The target was an HTH cro/C1-type domain-containing protein from Roseobacteraceae.

Target sequence: MDLLTKEKLARRHDDSVEACAIRLRAARLMTGLSQADAAAEAGASNTALNNAERARNYPQTKVMRWLYRAHRVDFNFLLAGEFSQLPADVQSAIFAILSDMNETPATDQKSN

Starting nanobody, numbered sequentially along its chain: EVQLVESGGGLVQAGGSLRLSCVASGITLEDRLNAWYRQPPGNERDWVATIKRELRIYADSVKGRFTVSRDNAKNTLYLQMNSLEPEDTATYYCWDVGLQIWGQGTLVTVSS

Modelled complex:
Amino acid sequence: MDLLTKEKLARRHDDSVEACAIRLRAARLMTGLSQADAAAEAGASNTALNNAERARNYPQTKVMRWLYRAHRVDFNFLLAGEFSQLPADVQSAIFAILSDMNETPATDQKSN
Amino acid sequence: EVQLVESGGGLVQAGGSLRLSCVASGITLEDRLNAWYRQPPGNERDWVATIKRELRIYADSVKGRFTVSRDNAKNTLYLQMNSLEPEDTATYYCWDVGLQIWGQGTLVTVSS
């Protein structure tokens, strides 16, 4: 996957709540956890995580800290779309998911 | 009803090989983003490999030893595991990222 495609998929430098929601959802899907299970591990409510993934607010610090410590997804990726600092295997997995999200309409996905 | 069913696990000596299968029903796997995860005894579930079309990506710990593939005619994912080590002992799960569904898992035990 070339650099321009990665920049588009991660929405690099875009700090809008919409861009953060996309990156947050991809990071959670990489963990293999449902919204409910991810929220529980992060010490956050399911409602708060769902609202952040729906672009109604920015991700809570609790959720971002959990992704950083447990899954090696840092704040600069989640908030700004920077990705060159991600571990190589994490970067590969996240961009596969971001690419799939860009191809698959949200109405075909089931949330847990 | 969508189901993923893993098989092919068992006991194998270190240095050996094993091929896991994941048969899908209720969805067509072609063009989907699918992954293999593993859960070592007493530990968390870890990502192993991801496949979509020509894309095949691997966790660093298995790169060069494991190969993920799909047979579209059989609607089946495969994980070829070579040069197995005792630390590869785990229950292996296949995963559909978009639908967030798991199979039941298949146990692989690698003896020294």

Nothing was tested experimentally; all structures and effects on binding are computational predictions.

## Variant 1

Binder Leu33, in CDR1, was mutated to Pro. The leucine had rested against target Ala96, Ile97 and Asp100. The mutation was predicted to be very harmful, and the starting design remained the current lead. The variant could not be placed reliably on the target. Proline probably removed useful hydrophobic contact with this helix and may also have distorted the binder's backbone.

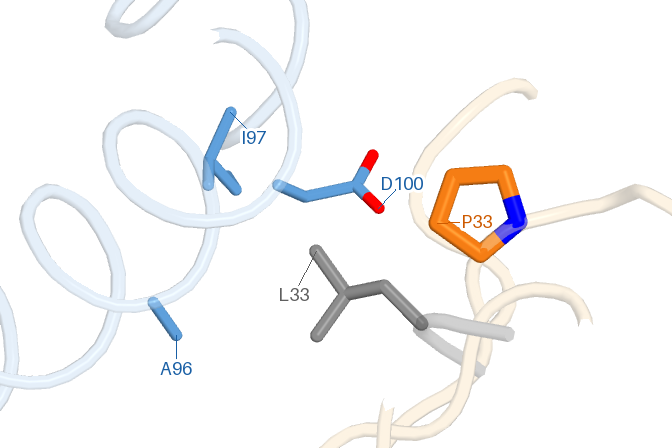
Leu33 to Pro, with the old side chain in gray, the new one in orange, and target Ala96, Ile97 and Asp100 in blue. Only one of the repeated predictions is pictured each time, with dashes for its possible hydrogen bonds; the text goes by what most predictions agree on, which may be fewer bonds.

## Variant 2

The mutation Gly98 to Pro altered a CDR3 residue with no consistent target contact. It was predicted to be harmless, without clear benefit, and was not retained. The proline only grazed target Asp100. The loop apparently tolerated a more rigid backbone here.

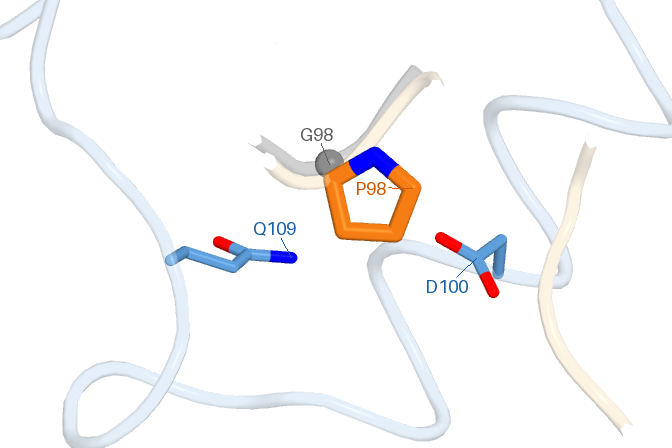
Gly98 to Pro, shown with target Asp100 and Gln109.

## Variant 3

In CDR3, Leu99, which lightly brushed target Asp108 and Lys110, was changed to Asp. This was computed to be strongly unfavorable and was discarded. No dependable binding arrangement emerged. Because the leucine had made so little contact, the added negative charge was a plausible cause, perhaps through repulsion from target Asp108.

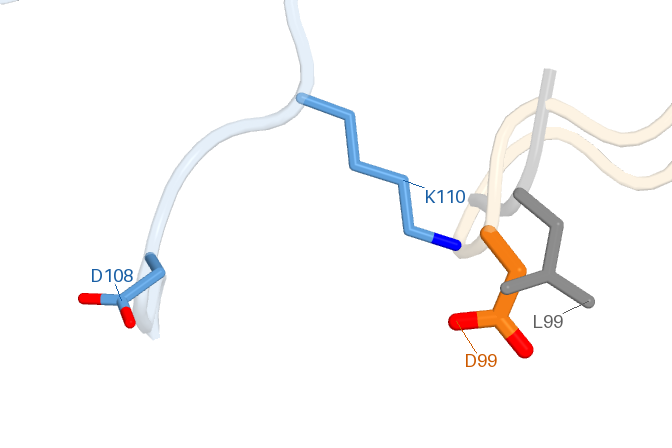
Leu99 to Asp, shown with target Asp108 and Lys110.

## Variant 4

Leu33 to Ile in CDR1 was combined with Gly98 to Ala in CDR3. The leucine had contacted target Ala96, Ile97 and Asp100, whereas the glycine had no regular partner. The pair was predicted to weaken binding greatly and was dropped. The binder's position became uncertain. Isoleucine branches closer to the backbone than leucine and may have fitted poorly, but neither mutation was examined alone.

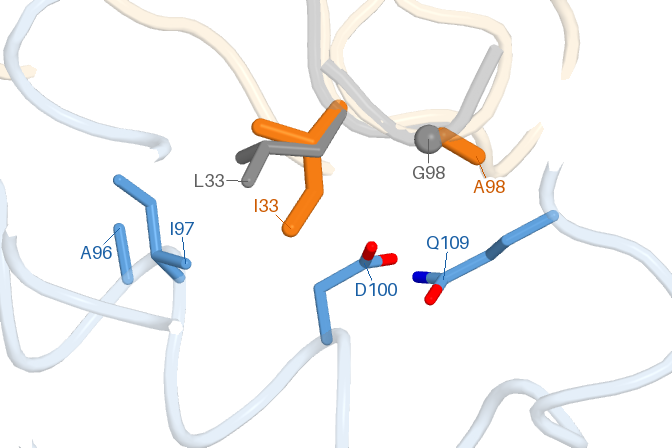
Leu33 to Ile and Gly98 to Ala, overlaid on the earlier design's pose, with target Ala96, Ile97, Asp100 and Gln109.

## Variant 5

Two adjacent CDR3 residues were changed, Val97 to Pro and Gly98 to Ser. Only the valine had a stable contact, with target Leu29. The combination was predicted to be highly harmful, leaving the current lead in place. No reliable complex was obtained. Proline may have bent the loop away from target Leu29, although a contribution from the serine could not be excluded.

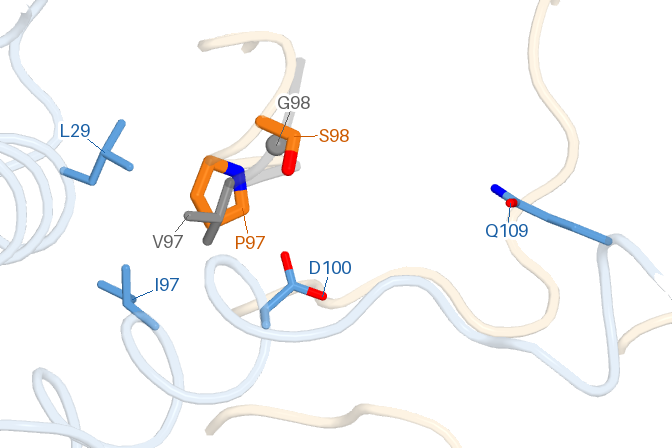
Val97 to Pro and Gly98 to Ser, shown with target Leu29, Ile97, Asp100 and Gln109.

## Variant 6

This variant paired Gly98 to Asp with Leu99 to Asp in CDR3. The glycine had lacked a persistent contact, and the leucine had just reached target Asp108 and Lys110. Binding was predicted to weaken sharply, and both mutations were discarded. The variant had no well-defined placement. Leu99 to Asp had caused a large loss by itself, so it may have been sufficient here too.

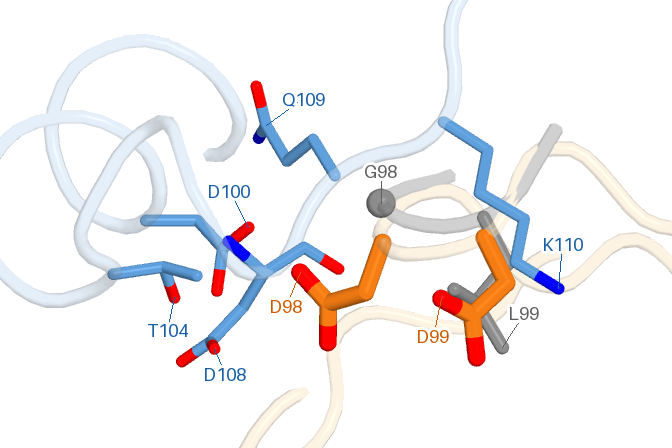
Gly98 to Asp and Leu99 to Asp, overlaid on the earlier design's pose, with target Asp100, Thr104, Asp108, Gln109 and Lys110.

## Variant 7

At the base of CDR3, Trp95, which lay against target Gly32, was mutated to Ser. The change was computed to be strongly favorable, and this variant became the current lead.

The serine made no lasting target contact, but three framework residues gained hydrogen bonds to the target backbone: binder Tyr37 to target Leu29, and binder Arg45 and Trp102 to target Gly32. Binder Leu55 lost most of its contact with target Ala96. Removing the bulky indole probably let the framework settle closer to the target loop, where glycine leaves the backbone accessible.

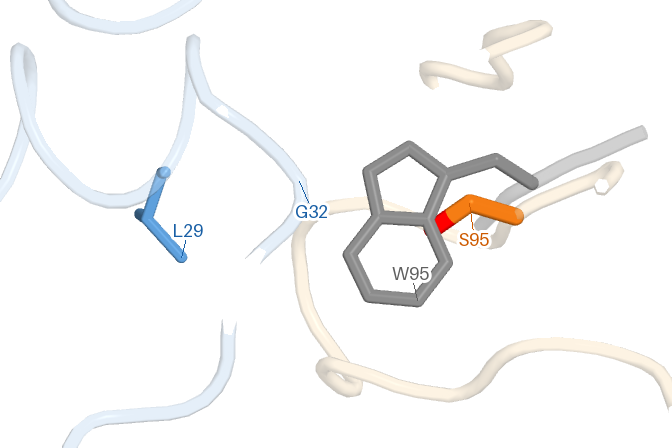
Trp95 to Ser, shown with target Leu29 and Gly32.

## Variant 8

Thr50 to Met and Leu55 to Glu were introduced together in CDR2. The threonine had no consistent partner, and the leucine only skimmed target Ala96. The pair was predicted to strengthen binding, and both were carried forward with Ser95.

Met50 reached target Ala93 and Ile97, while Glu55 made no stable contact. Binder Glu44 gained a hydrogen bond to target His71, and binder Trp47 met target Met30. Hydrogen bonds were lost from binder Arg45 and Trp102 to target Gly32, and from binder Gln100 to target Arg28. Either added hydrophobic contact or a more polar residue at the interface edge could have helped.

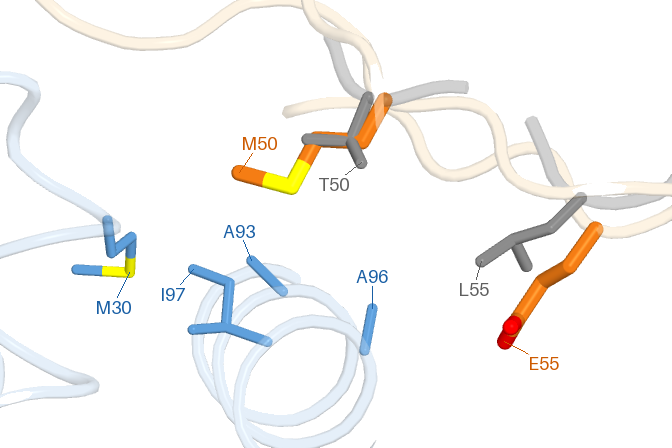
Thr50 to Met and Leu55 to Glu, shown with target Met30, Ala93, Ala96 and Ile97.

## Variant 9

Binder Met50, in contact with target Ala93 and Ile97, was shortened to Val. The mutation was computed to be neutral, so methionine stayed. Valine no longer engaged the target, and binder Tyr37 lost its hydrogen bond to the backbone of target Met30. New hydrogen bonds, from binder Asp46 to target His71 and binder Gln100 to target Arg28, may have compensated. The methionine's contacts thus appeared dispensable and could not safely be credited with the preceding gain.

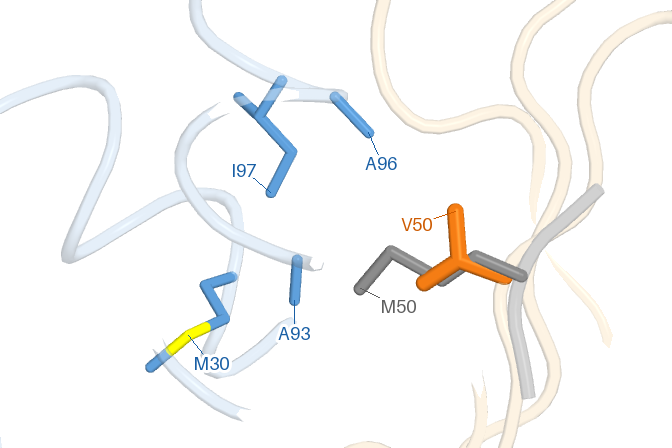
Met50 to Val, shown with target Met30, Ala93, Ala96 and Ile97.

## Variant 10

Gln100 in CDR3, which leaned on target Leu29, was mutated to Leu. Predicted binding was essentially unchanged, and the current lead was kept. The leucine touched target Leu29, Gly32 and Leu33, while binder Glu44 lost its hydrogen bond to target His71. Broader nonpolar contact here seemed to offer no net advantage.

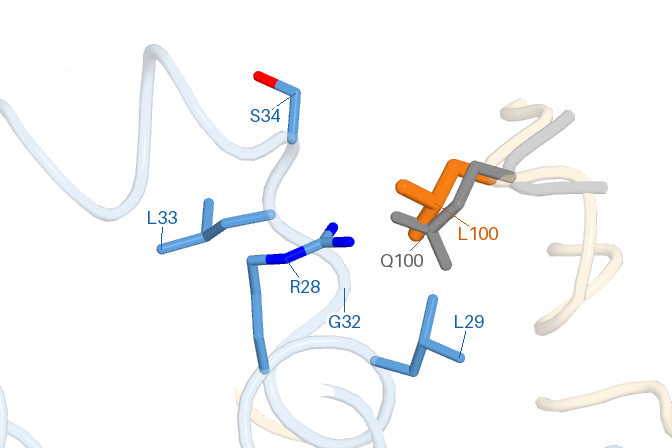
Gln100 to Leu, shown with target Arg28, Leu29, Gly32, Leu33 and Ser34.

## Variant 11

Binder Leu33 to Tyr in CDR1 was accompanied by Ala59 to His in CDR2. The leucine had sat against target Ala96, Ile97 and Asp100, and the alanine had marginal contact with target Asp89. Together they were predicted to be harmful and were not adopted. Tyr33 kept contact with target Ala96 and Asp100 but lost Ile97, and His59 formed a hydrogen bond with target Arg72. A poorer fit of the aromatic ring was plausible, though the two effects were not separated.

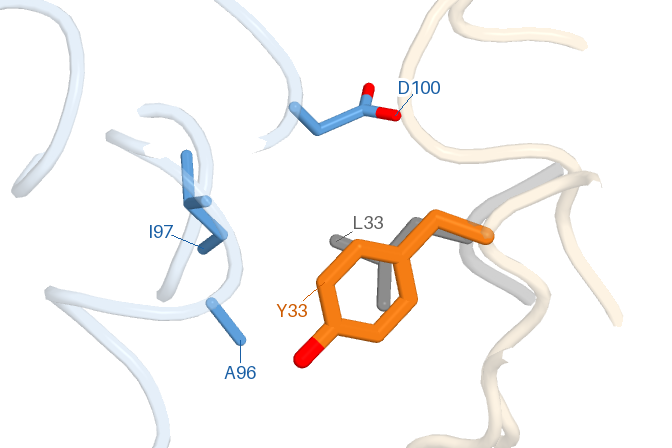
Leu33 to Tyr, shown with target Ala96, Ile97 and Asp100.

## Variant 12

Binder Gln100, still resting on target Leu29, was changed to Glu. This mutation was predicted to be helpful and joined the current lead.

Glu100 preserved that contact and formed salt bridges with target Arg25 and Arg28. In the framework, Glu44 met target Trp66, and Arg45 closed against target Gly32, regaining its backbone hydrogen bond. Binder Tyr37 lost its bond to target Met30. Since glutamate and glutamine are nearly the same size, the gain probably came from placing a negative charge beside the two arginines.

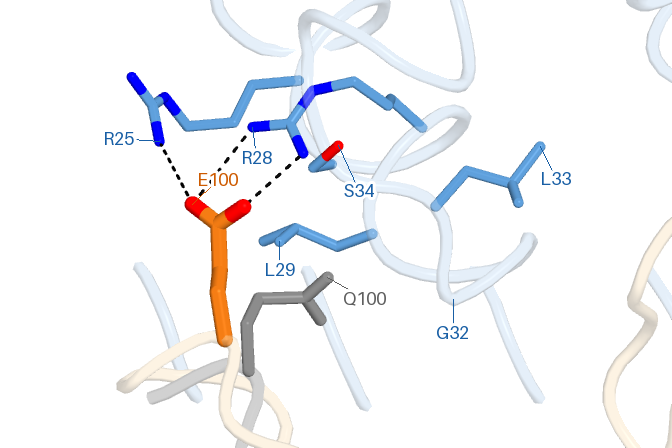
Gln100 to Glu, shown with target Arg25, Arg28, Leu29, Gly32, Leu33 and Ser34.

## Variant 13

Tyr58 in CDR2, which made glancing contact with target Asp89, was mutated to Ser. The substitution was predicted to be harmless but brought no gain and was not kept. Serine made the same marginal contact, suggesting that the ring had contributed little to the interface.

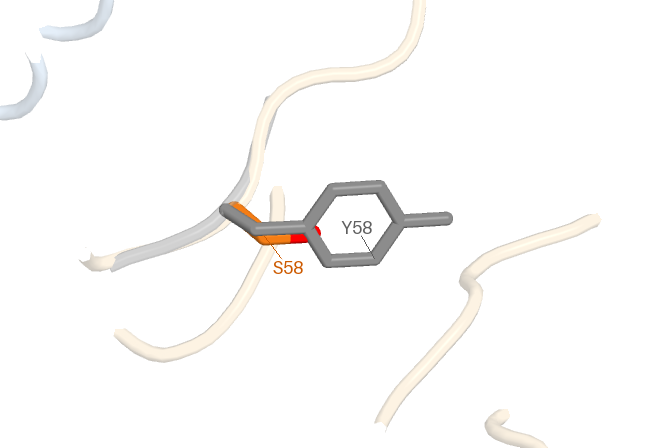
Tyr58 to Ser, with no target residue near enough to be drawn.

## Variant 14

Val97 in CDR3 was enlarged to Trp. In the current lead, the valine only lightly touched target Leu29 and Ile97. The mutation was computed to be very unfavorable and was rejected.

The tryptophan contacted target Leu29, Met30 and Ile97, and binder Tyr37 recovered its hydrogen bond to target Met30. However, binder Glu44 lost its close fit against target Trp66, and binder Arg45 lost both its contact and its hydrogen bond with target Gly32. The large ring may have acted as a wedge, gaining local contact while displacing the framework.

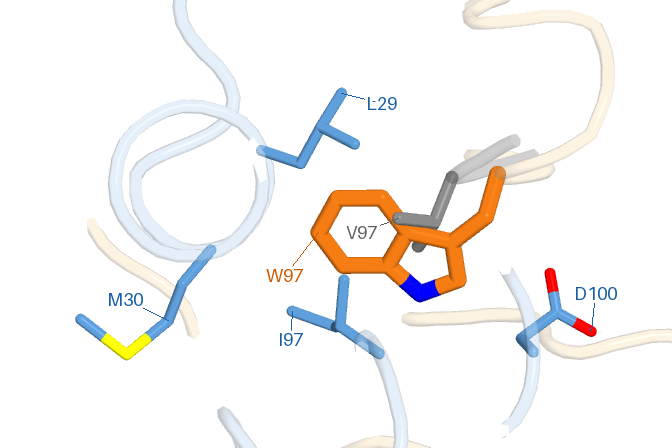
Val97 to Trp, shown with target Leu29, Met30, Ile97 and Asp100.

## Variant 15

CDR3 received Gly98 to Met and Glu100 to Asp. The glycine had grazed target Asp100, while the glutamate had paired with target Arg25 and Arg28 and touched Leu29. The combination was predicted to weaken binding and was set aside.

Met98 contacted target Leu29, Asp100 and Met101, but the new aspartate had no stable partner. The framework contacts shifted as in variant 14, and binder Val97 settled against target Ile97. Aspartate, one methylene shorter than glutamate, probably could not reach the arginines, although the methionine may also have moved the loop.

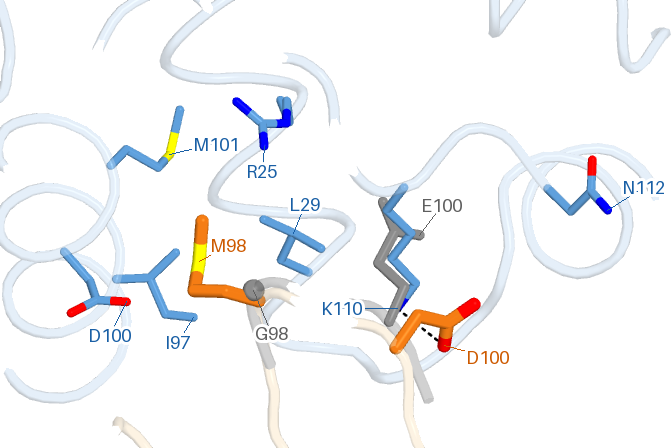
Gly98 to Met and Glu100 to Asp, shown with target residues including Arg25, Leu29, Ile97, Asp100 and Met101.

## Variant 16

Leu99 in CDR3, now in faint contact with target Lys110 only, was mutated to Gly. The change was predicted to be harmless, with no advantage over the current lead, which was retained. Glycine made no persistent contact. This suggested that the earlier loss with Leu99 to Asp arose from adding aspartate more than from removing leucine, although the two variants had different backgrounds.

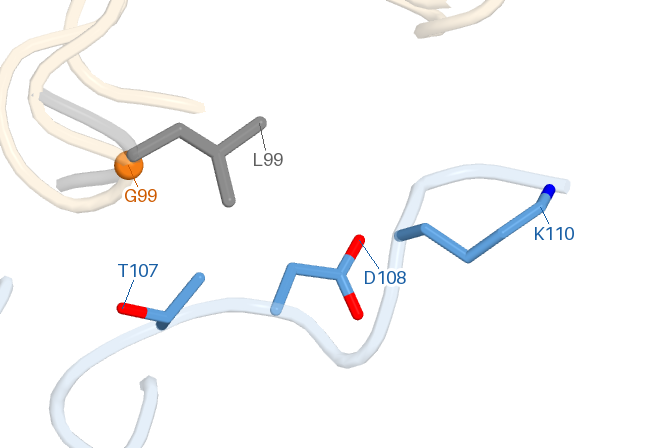
Leu99 to Gly, shown with target Thr107, Asp108 and Lys110.

## Variant 17

Arg32 to Asn in CDR1 was combined with Ile57 to Tyr in CDR2. The arginine had no regular target contact, and the isoleucine lay against target Ser92. The pair was computed to be neutral and was not carried forward. Asn32 remained unengaged, while Tyr57 spanned target Ser92 and Ala96. Binder Arg45 gained contact with target Leu33 and binder Met50 lost contact with target Met30, so gains and losses may have cancelled.

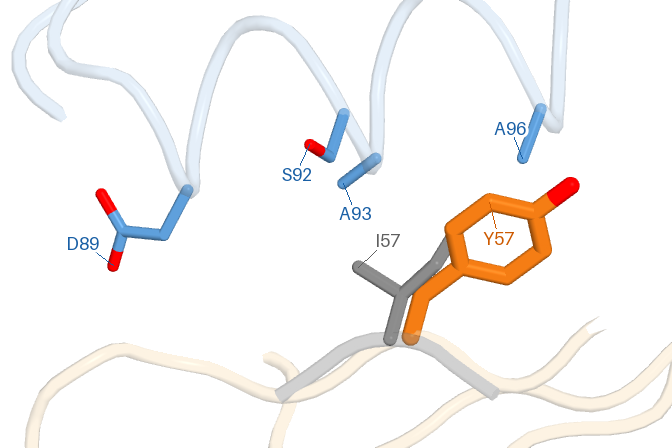
Ile57 to Tyr, shown with target Asp89, Ser92, Ala93 and Ala96.

## Final design

The best design was variant 12, carrying Thr50 to Met, Leu55 to Glu, Trp95 to Ser and Gln100 to Glu. It was predicted to bind far better than the starting nanobody, and its interface was modelled with confidence.

Final sequence: EVQLVESGGGLVQAGGSLRLSCVASGITLEDRLNAWYRQPPGNERDWVAMIKREERIYADSVKGRFTVSRDNAKNTLYLQMNSLEPEDTATYYCSDVGLEIWGQGTLVTVSS

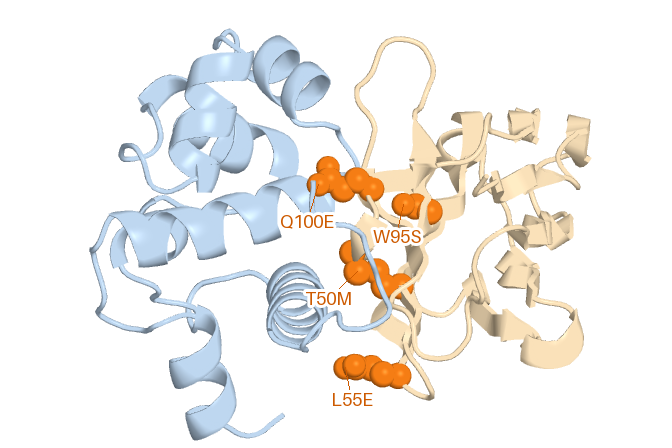
The whole final complex, with the target in pale blue, the binder in pale orange and the mutated side chains as orange spheres.

## What the predictions favored

The predictions favored a small residue at binder position 95, apparently allowing framework Tyr37, Arg45 and Trp102 to hydrogen-bond to the target backbone at Leu29 and Gly32. They also favored glutamate at binder position 100, with the charge and length to pair with target Arg25 and Arg28.

Along the target helix bearing Ala93, Ala96 and Ile97, binder Leu33, Trp47 and Met50 supplied hydrophobic contact. Every variant replacing binder Leu33 fared worse, whereas Met50, favorable together with Glu55, could be exchanged for valine. Binder Lys52 and Arg53 formed salt bridges with the acidic patch of target Asp100 and Glu103, and binder Glu44 and Asp46 hydrogen-bonded to target His71, although these four positions were never varied.

The predictions argued against tryptophan at binder positions 95 and 97, proline at 33 and aspartate at 99. Proline at 97 and aspartate at 100 were also suspect, but appeared only in double mutants. Additional side-chain contact alone was a poor guide: the modelled interface seemed to depend more on a close framework fit and well-placed charge.